The target was an acylphosphatase from Alphaproteobacteria.

Target sequence: MSVRVIVRGHVQGVGFRAWTAATARSYQLSGWVRNRSDGTVEAIFHGDKDDVSAMLEACEDGPLAARVQAIDTETIDSGQIEPGFRQKPTLMTA

Starting nanobody (VHH), numbered sequentially along the chain: DVQLVESGGGLVQPGGSLRLSCAASESIDGIHIMAWYRQGPGEQRELVAVIFRGGRQYYADSVKGRFTISRDNAKNMVYLLMSNLRPEDTAVYYCNRLNREPWGQGTQVTVSS

Modelled complex:
């Protein structure tokens, strides 16, 4: 199962990306996480359906300093998602 | 800031049972996620079980059907009931709010004949 996630709220500058990577690896998920210049955090989670679901629930909480207000989730085709979980550079949005 | 203290570890025979306890310094009613991790000799810390505020549970494949996580909000306690223990379950077990610093000292579980 593969999902794209957009996390909205006070979620940048609070360790969200590092927390996401560590937690996704704990669930043995593949994918990546990055900041977007619009203030959101974007992630891809790929793996077992139950593990992805658990990761999505964890994102509602996030790291201690985060304040998650909304999470937009979209199921996607897995495509070519490399094994492992990475942090990517900030996406500059227009 | 909530302090978490693990206890209940010990030496058990293969096939045995143990209940680990996690005592919180403050109310856990408002804590969405509580988890157990373990770390074997020379290995990385791995997720074992999670319990969410609504009572949903998650288990790593290696422990499904043998371990049960629970929480008692009235006592500010989280438990890990381990049954049918195997030598590969030997590890230091940690209670955490899901990858949040700091980590406690853990409690040692040793499964050996």
């Amino acid at each position: 199962m593969s999902v794209r996630v957009i996390v909205r709220g006070h979620v940048q500058g609070v360790g969200f990306r590092a927390w996401t990577a560590a937690t996704a690896r704990s669930y043995q998920l593949s994918g990546w996480v990055r900041n977007r210049s619009d203030g959101t955090v974007e992630a891809i989670f790929h793996g077992d359906k139950d593990d992805v679901s658990a990761m999505l629930e964890a994102c509602e909480d996030g790291p201690l300093a985060a304040r998650v207000q909304a999470i937009d989730t979209e199921t996607i085709d897995s495509g070519q998602i490399e094994p492992g979980f990475r942090q990517k550079p900030t996406l500059m949005t227009a | 800031d909530v302090q978490l203290v693990e206890s209940g570890g010990g030496l058990v025979q293969p096939g045995g049972s143990l209940r680990l306890s996690c005592a919180a310094s403050e109310s856990i009613d408002g804590i969405h996620i509580m988890a157990w991790y373990r770390q074997g000799p020379g290995e990385q810390r791995e997720l074992v079980a999670v319990i969410f505020r609504g009572g949903r549970q998650y288990y790593a494949d290696s422990v499904k059907g043998r371990f049960t996580i629970s929480r008692d909000n009235a006592k500010n306690m989280v438990y890990l009931l381990m049954s049918n223990l195997r030598p590969e379950d030997t590890a230091v077990y940690y209670c955490n709010r899901l990858n949040r610093e700091p980590w406690g000292q853990g409690t040692q579980v040793t499964v050996s004949s």

All structures and effects on binding were computed rather than measured, and they may be mistaken.

## Round 1: positions 29, 30 and 54

The first mutations examined were D29->F and G30->D in CDR1 and G54->L in CDR2: predicted binding held about level. None of these positions touched the target steadily, before or after. Elsewhere, binder R53 gained a salt bridge with target D61, while binder H32, V50 and Y58 lost packing against target D61, Y27 and A54, respectively. These shifts may have cancelled out, and the starting design remained the parent sequence.

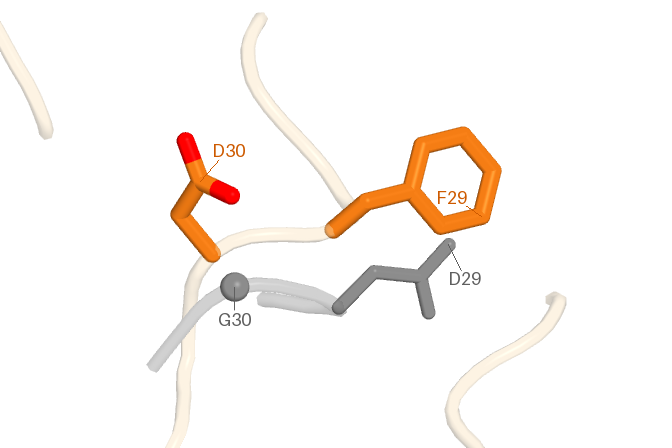
D29->F and G30->D, with old side chains in gray and new ones in orange; target residues, blue in the close-ups, are too distant to appear here. In every panel, a dashed line is a polar contact in that particular model; only those that persist from model to model count as bonds in the text.

## Round 2: positions 52, 99 and 100

The variant carrying F52->L in CDR2 and N99->R and R100->I in CDR3 was predicted to bind much more weakly than the parent sequence. F52 had rested on target A54 and E57, N99 had hydrogen-bonded to target A22, T23 and S26, and R100 had formed a salt bridge with target D61. The variant could not be placed reliably on the target, so the loss could not be traced to any one of these contacts.

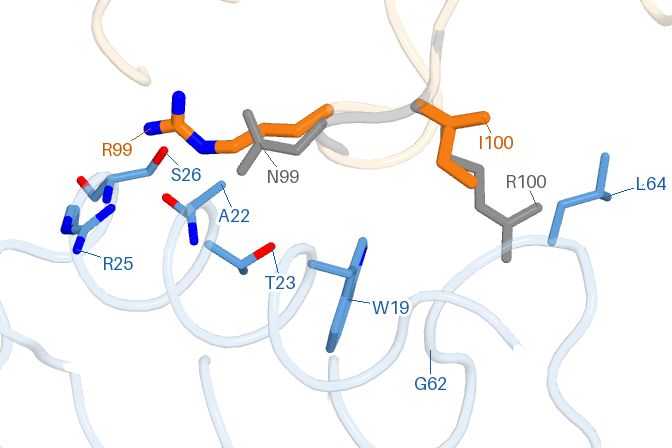
N99->R and R100->I, overlaid on the parent's pose near target A22, T23, S26 and L64.

## Round 3: positions 52, 56 and 58

Taken together, the CDR2 mutations F52->W, R56->K and Y58->R were a predicted loss for binding. In the parent, R56 paired with target E57 and hydrogen-bonded to target S53, while Y58 packed against target Y27, D51 and A54 and hydrogen-bonded to D51. The variant's pose was uncertain. A bulkier ring at 52 or the missing ring at 58 may have fitted the helical surface poorly.

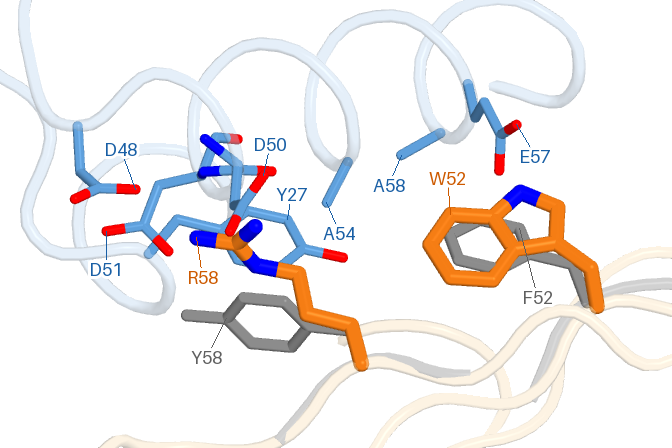
Y58->R and F52->W, overlaid on the parent's pose near target Y27, D51, A54 and E57.

## Round 4: position 99

This round concerned N99->R alone: predicted binding worsened sharply. The small CDR3 amide had bonded to the backbone of target A22 and to target T23 and S26. No dependable pose emerged, but a long, charged arginine probably could not reproduce these close contacts. This mutation could by itself have accounted for the loss in round 2.

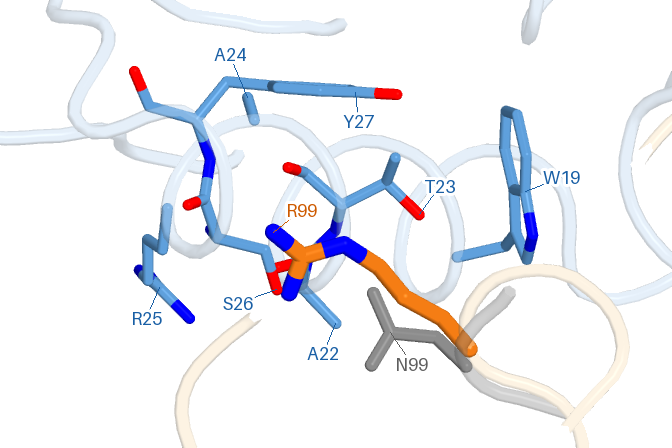
N99->R, overlaid on the parent's pose beside target W19, A22, T23 and S26.

## Round 5: positions 50, 56 and 100

The V50->I, R56->K and R100->K variant was a weaker predicted binder than the parent sequence. V50, in CDR2, had packed against target Y27, and the arginines had paired with target E57 and D61. Lysine preserves the charge but offers fewer hydrogen-bonding directions, which may have mattered, as may the extra bulk at 50. The modelled pose was too uncertain to distinguish these explanations.

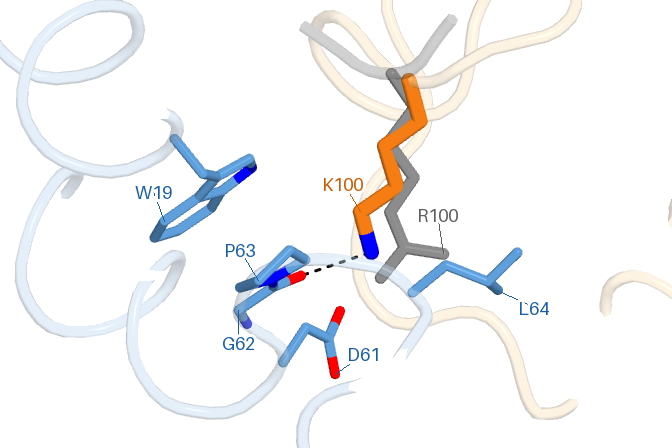
R100->K beside target D61, G62, P63 and L64.

## Round 6: positions 33, 52 and 99

In the predictions, I33->V, F52->I and N99->T amounted to a large loss for binding. I33, in CDR1, had packed against target A58 and D61, next to the patch covered by binder F52. All three replacements branch close to the backbone and may have fallen short of the original contacts, although no reliable pose was available to confirm this.

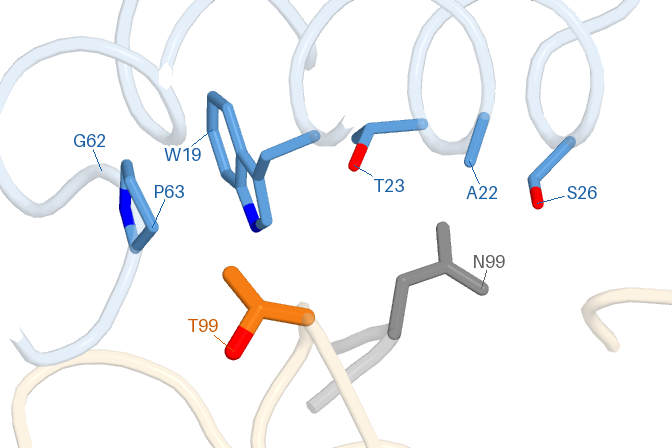
N99->T, overlaid on the parent's pose near target A22, T23 and S26.

## Round 7: positions 56 and 58

Next came R56->T with Y58->L, both in CDR2: computed binding fell steeply. The variant's placement was unresolved. Threonine cannot form the salt bridge that R56 made with target E57, and leucine lacks the hydroxyl for a hydrogen bond to target D51, so two polar anchors were probably lost together.

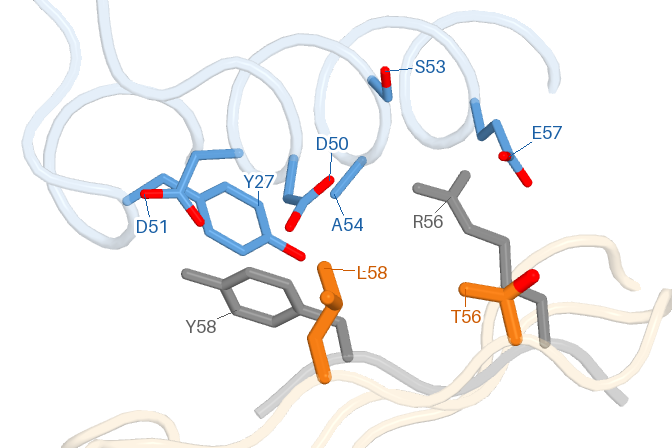
Y58->L and R56->T near target Y27, D51, S53 and E57.

## Round 8: positions 56, 99 and 100

The variant with R56->L, N99->S and R100->S was expected to bind far more weakly than the parent sequence. It removed the binder's charged partners for target E57 and D61 and shortened the side chain facing target T23 and S26. With no trustworthy pose, the share of each mutation remained unknown.

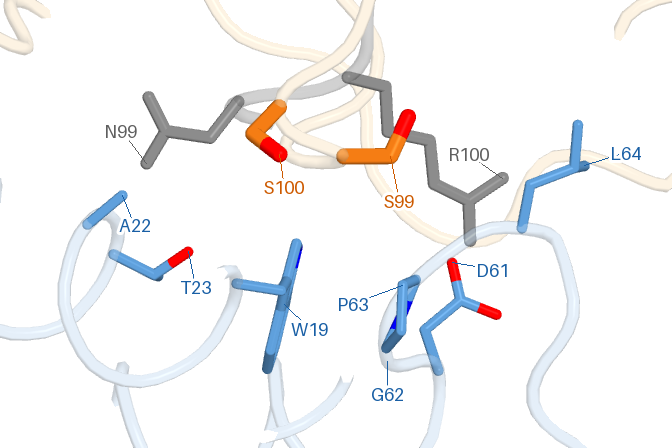
N99->S and R100->S, overlaid on the parent's pose near target T23, D61 and L64.

## Round 9: position 56

On its own, R56->S represented a loss for predicted binding. The variant had no well-defined pose, but serine is uncharged and probably too short to bridge target S53 and E57 as arginine had. This isolated a contribution from R56 and suggested that its replacement had also played a part in earlier rounds.

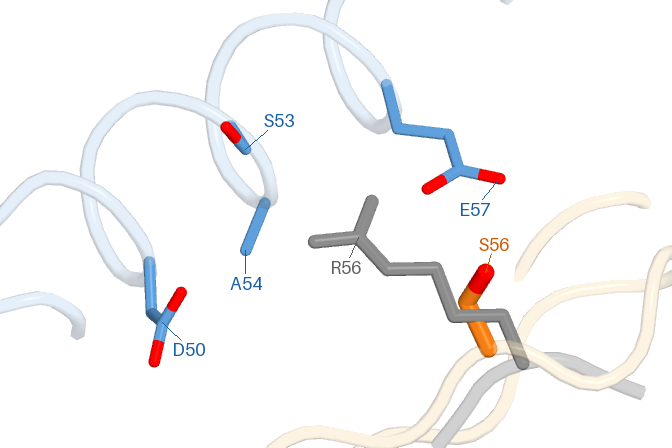
R56->S beside target D50, S53, A54 and E57.

## Round 10: position 52

The mutation examined here was F52->T: predicted binding worsened greatly. The phenyl ring had covered target A54 and E57, and the variant could not be positioned with confidence. A small alanine leaves room on a helix for a broad hydrophobic partner, and threonine presumably left that space unfilled.

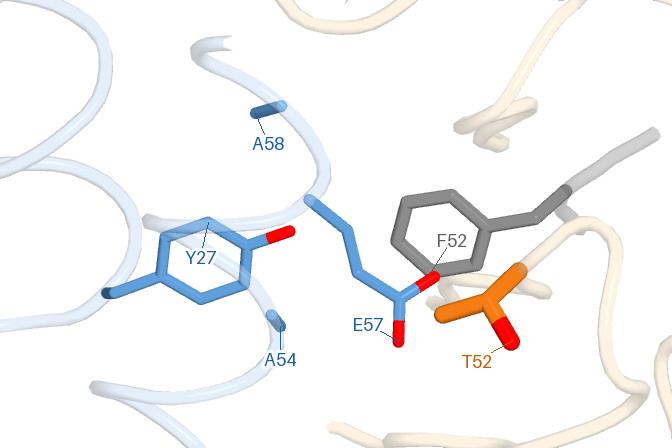
F52->T near target Y27, A54, E57 and A58.

## Round 11: position 33

The I33->Q variant was a stronger predicted binder than the parent sequence and replaced it. In CDR1, glutamine kept the packing against target A58 but lost that against target D61. Binder R56 gained a hydrogen bond to the backbone of target D50, while binder Y58 lost contact with target A54. A polar side chain may have suited the acidic surroundings better, although Q33 made no new contact that explained the gain.

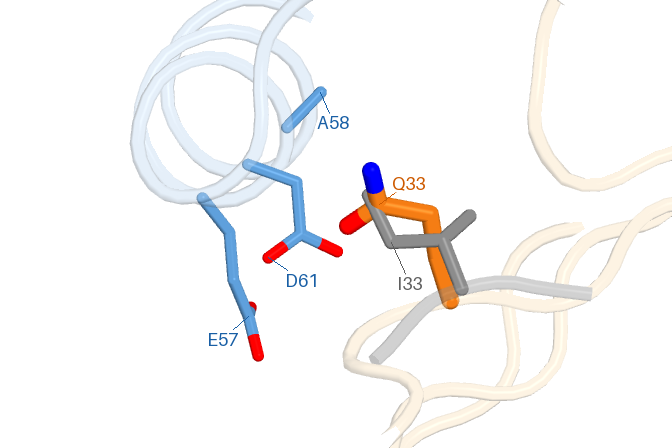
I33->Q beside target E57, A58 and D61.

## Round 12: positions 54 and 100

By computation, G54->R with R100->N was a large gain for binding, and both were carried forward. Position 54 in CDR2, previously out of contact, now formed salt bridges with target E57 and E60. In CDR3, N100 hydrogen-bonded to the backbone of target L64 and packed against it, whereas R100 had bonded to the backbone of target G62 and touched P63 and L64.

Binder R53 also paired with target D61, and binder Q33 and F52 gained packing against target D61 and A58, respectively, while binder V50 left target Y27. Added positive charge facing the acidic helix was a plausible cause, since leucine at 54 had made no steady contact in round 1, but neither mutation was tested alone.

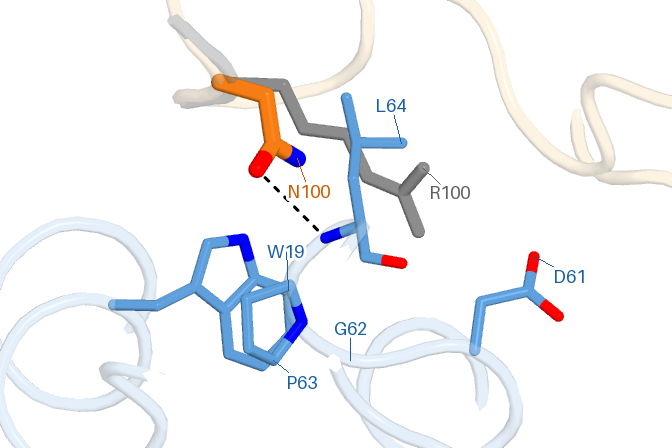
R100->N beside target D61, G62, P63 and L64.

## Round 13: positions 58 and 97

This round paired Y58->H in CDR2 with R97->L in CDR3: predicted binding dropped markedly. Histidine retained the tyrosine's contacts with target Y27, D51 and A54, including the hydrogen bond to D51. L97 only grazed target L64, against which R97 had packed. These modest changes did not account for so large a loss, though removing a positive charge near an acidic surface may have contributed.

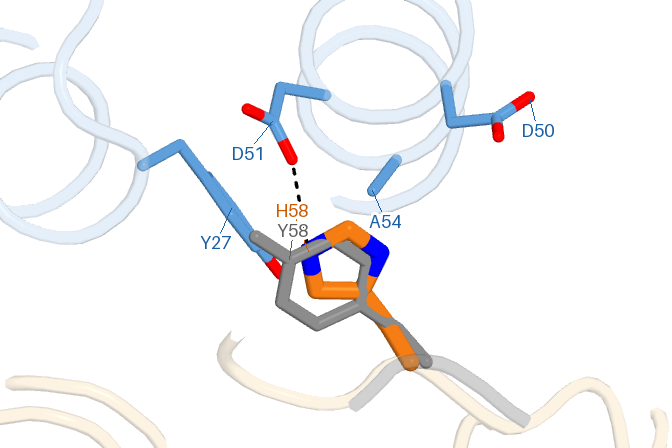
Y58->H near target Y27, D50, D51 and A54.

## Round 14: position 53

The R53->K variant was predicted to be a much weaker binder than the parent sequence. The CDR2 arginine had formed a salt bridge with target D61, whereas lysine made no lasting contact. Binder Q33 also lost its packing against D61, and a new hydrogen bond from binder H32 to that aspartate apparently did not compensate. In this setting, keeping the charge was not enough.

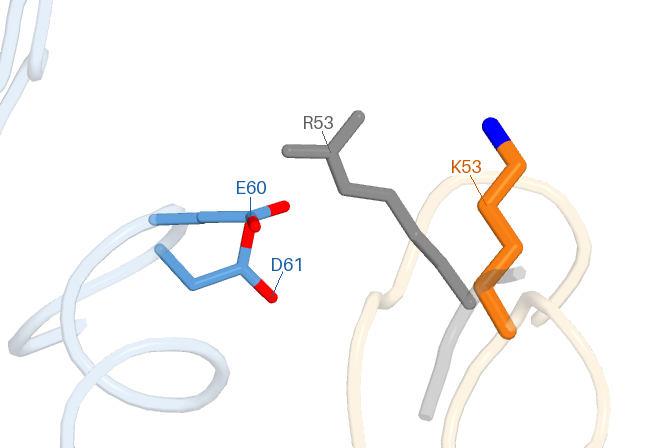
R53->K near target E60 and D61.

## Round 15: positions 29, 33 and 53

Together, D29->I, Q33->N and R53->K were a predicted gain for binding, and all three entered the parent sequence. I29 remained clear of the target. N33 hydrogen-bonded to target D61, replacing the glutamine's bond to the backbone of target A58 and its packing on A58 and D61. K53 now packed against D61 and formed a salt bridge with it, while binder R97, L98 and N99 lost packing against target L64, T23 and A22, respectively.

The contrast with round 14 showed that the effect of lysine depended on the accompanying mutations. The shorter amide at 33 may have left it room to reach D61, though removal of the negative charge at 29 could also have helped.

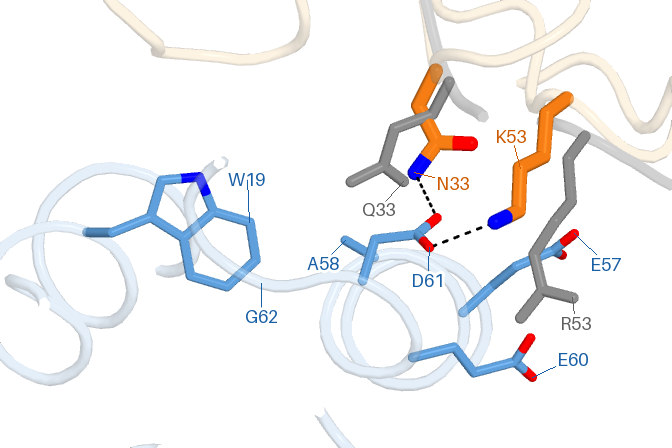
Q33->N and R53->K near target A58, E60 and D61.

## Round 16: positions 54, 56 and 98

Under examination here were R54->Y, R56->G and L98->G: modelled binding worsened severely. R54 had paired with target E60, and R56 had engaged target D50, S53, A54 and E57. L98, in CDR3, had packed against target A58 and bonded through its backbone to target W19. No credible pose was obtained. Two lost charges and the flexibility of two new glycines could each have contributed.

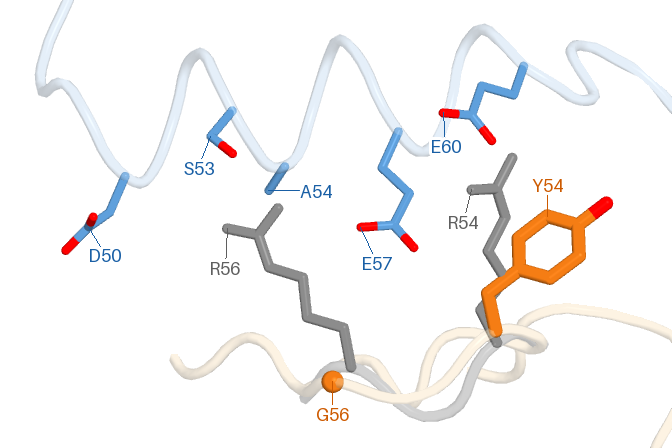
R56->G and R54->Y, overlaid on the parent's pose near target S53, E57 and E60.

## Round 17: positions 52, 56 and 101

The F52->Y, R56->Y and E101->L variant fell far below the parent sequence in predicted binding. Y52 kept its packing and added hydrogen bonds to target Y27 and the backbone of target A54. Y56, however, merely packed against target E57, without the arginine's salt bridge or hydrogen bonds. Position 101 in CDR3 only brushed target L64, before and after.

Binder R54 lost its salt bridge with target E60 and binder Y58 its packing against target D51, while contacts with target D61 shifted to binder H32 and the backbone of N33. The lost ionic pairs probably outweighed the new bonds.

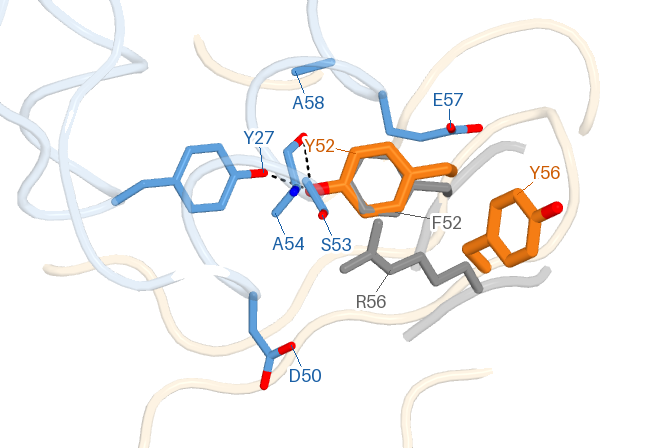
F52->Y and R56->Y near target Y27, S53, A54 and E57.

## Round 18: positions 56 and 99

As modelled, R56->N with N99->T constituted a heavy loss for binding. N56 kept just a hydrogen bond to target E57 in place of the arginine's network. N99 had by now been only loosely in touch with target W19, A22 and T23. T99 packed against target L64 instead, and binder N100 lost both its packing and its hydrogen bond there. Both CDR2 and CDR3 thus appeared less well anchored.

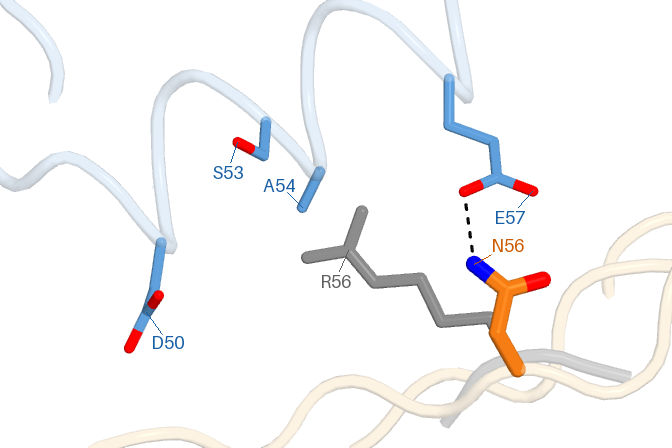
R56->N beside target D50, S53, A54 and E57.

## What the predictions favored

The best design was that of round 15, which carried D29->I, I33->N, R53->K, G54->R and R100->N relative to the start. It had a confidently modelled interface and was predicted to bind far better than the starting nanobody.

Final sequence: DVQLVESGGGLVQPGGSLRLSCAASESIIGIHNMAWYRQGPGEQRELVAVIFKRGRQYYADSVKGRFTISRDNAKNMVYLLMSNLRPEDTAVYYCNRLNNEPWGQGTQVTVSS

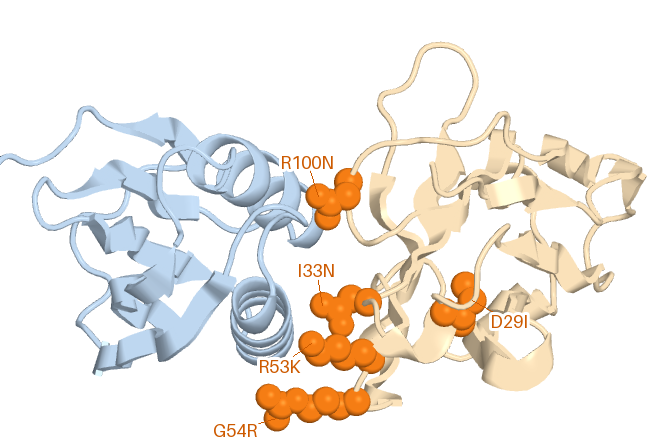
The final complex, with the target in pale blue, the binder in pale orange and side chains that differ from the start as orange spheres.

Above all, the predictions favored long, positively charged CDR2 side chains along the target's acidic helix: binder K53 facing target D61, R54 facing E60, and R56 facing E57 while also bonding to D50 and S53. Every variant that replaced R56, even with lysine, fared worse. Lysine at 53 was favored only alongside I29 and N33, the latter giving target D61 a second partner.

Aromatic rings supplied the central packing, with binder F52 over target A54, E57 and A58, and binder Y58 against target Y27 and A54 while hydrogen-bonding to D51. Hydrophobic side chains flanked them, framework L47 on target S26 and Y27 and CDR3 L98 on target A58. Binder N100 provided a compact amide that bonded to the backbone of target L64.

The predictions argued against shrinking F52 to threonine, removing the charge and reach of R56, or placing arginine at binder position 99. They also cautioned against assuming that a conservative exchange is harmless, since its effect could depend on the other residues present.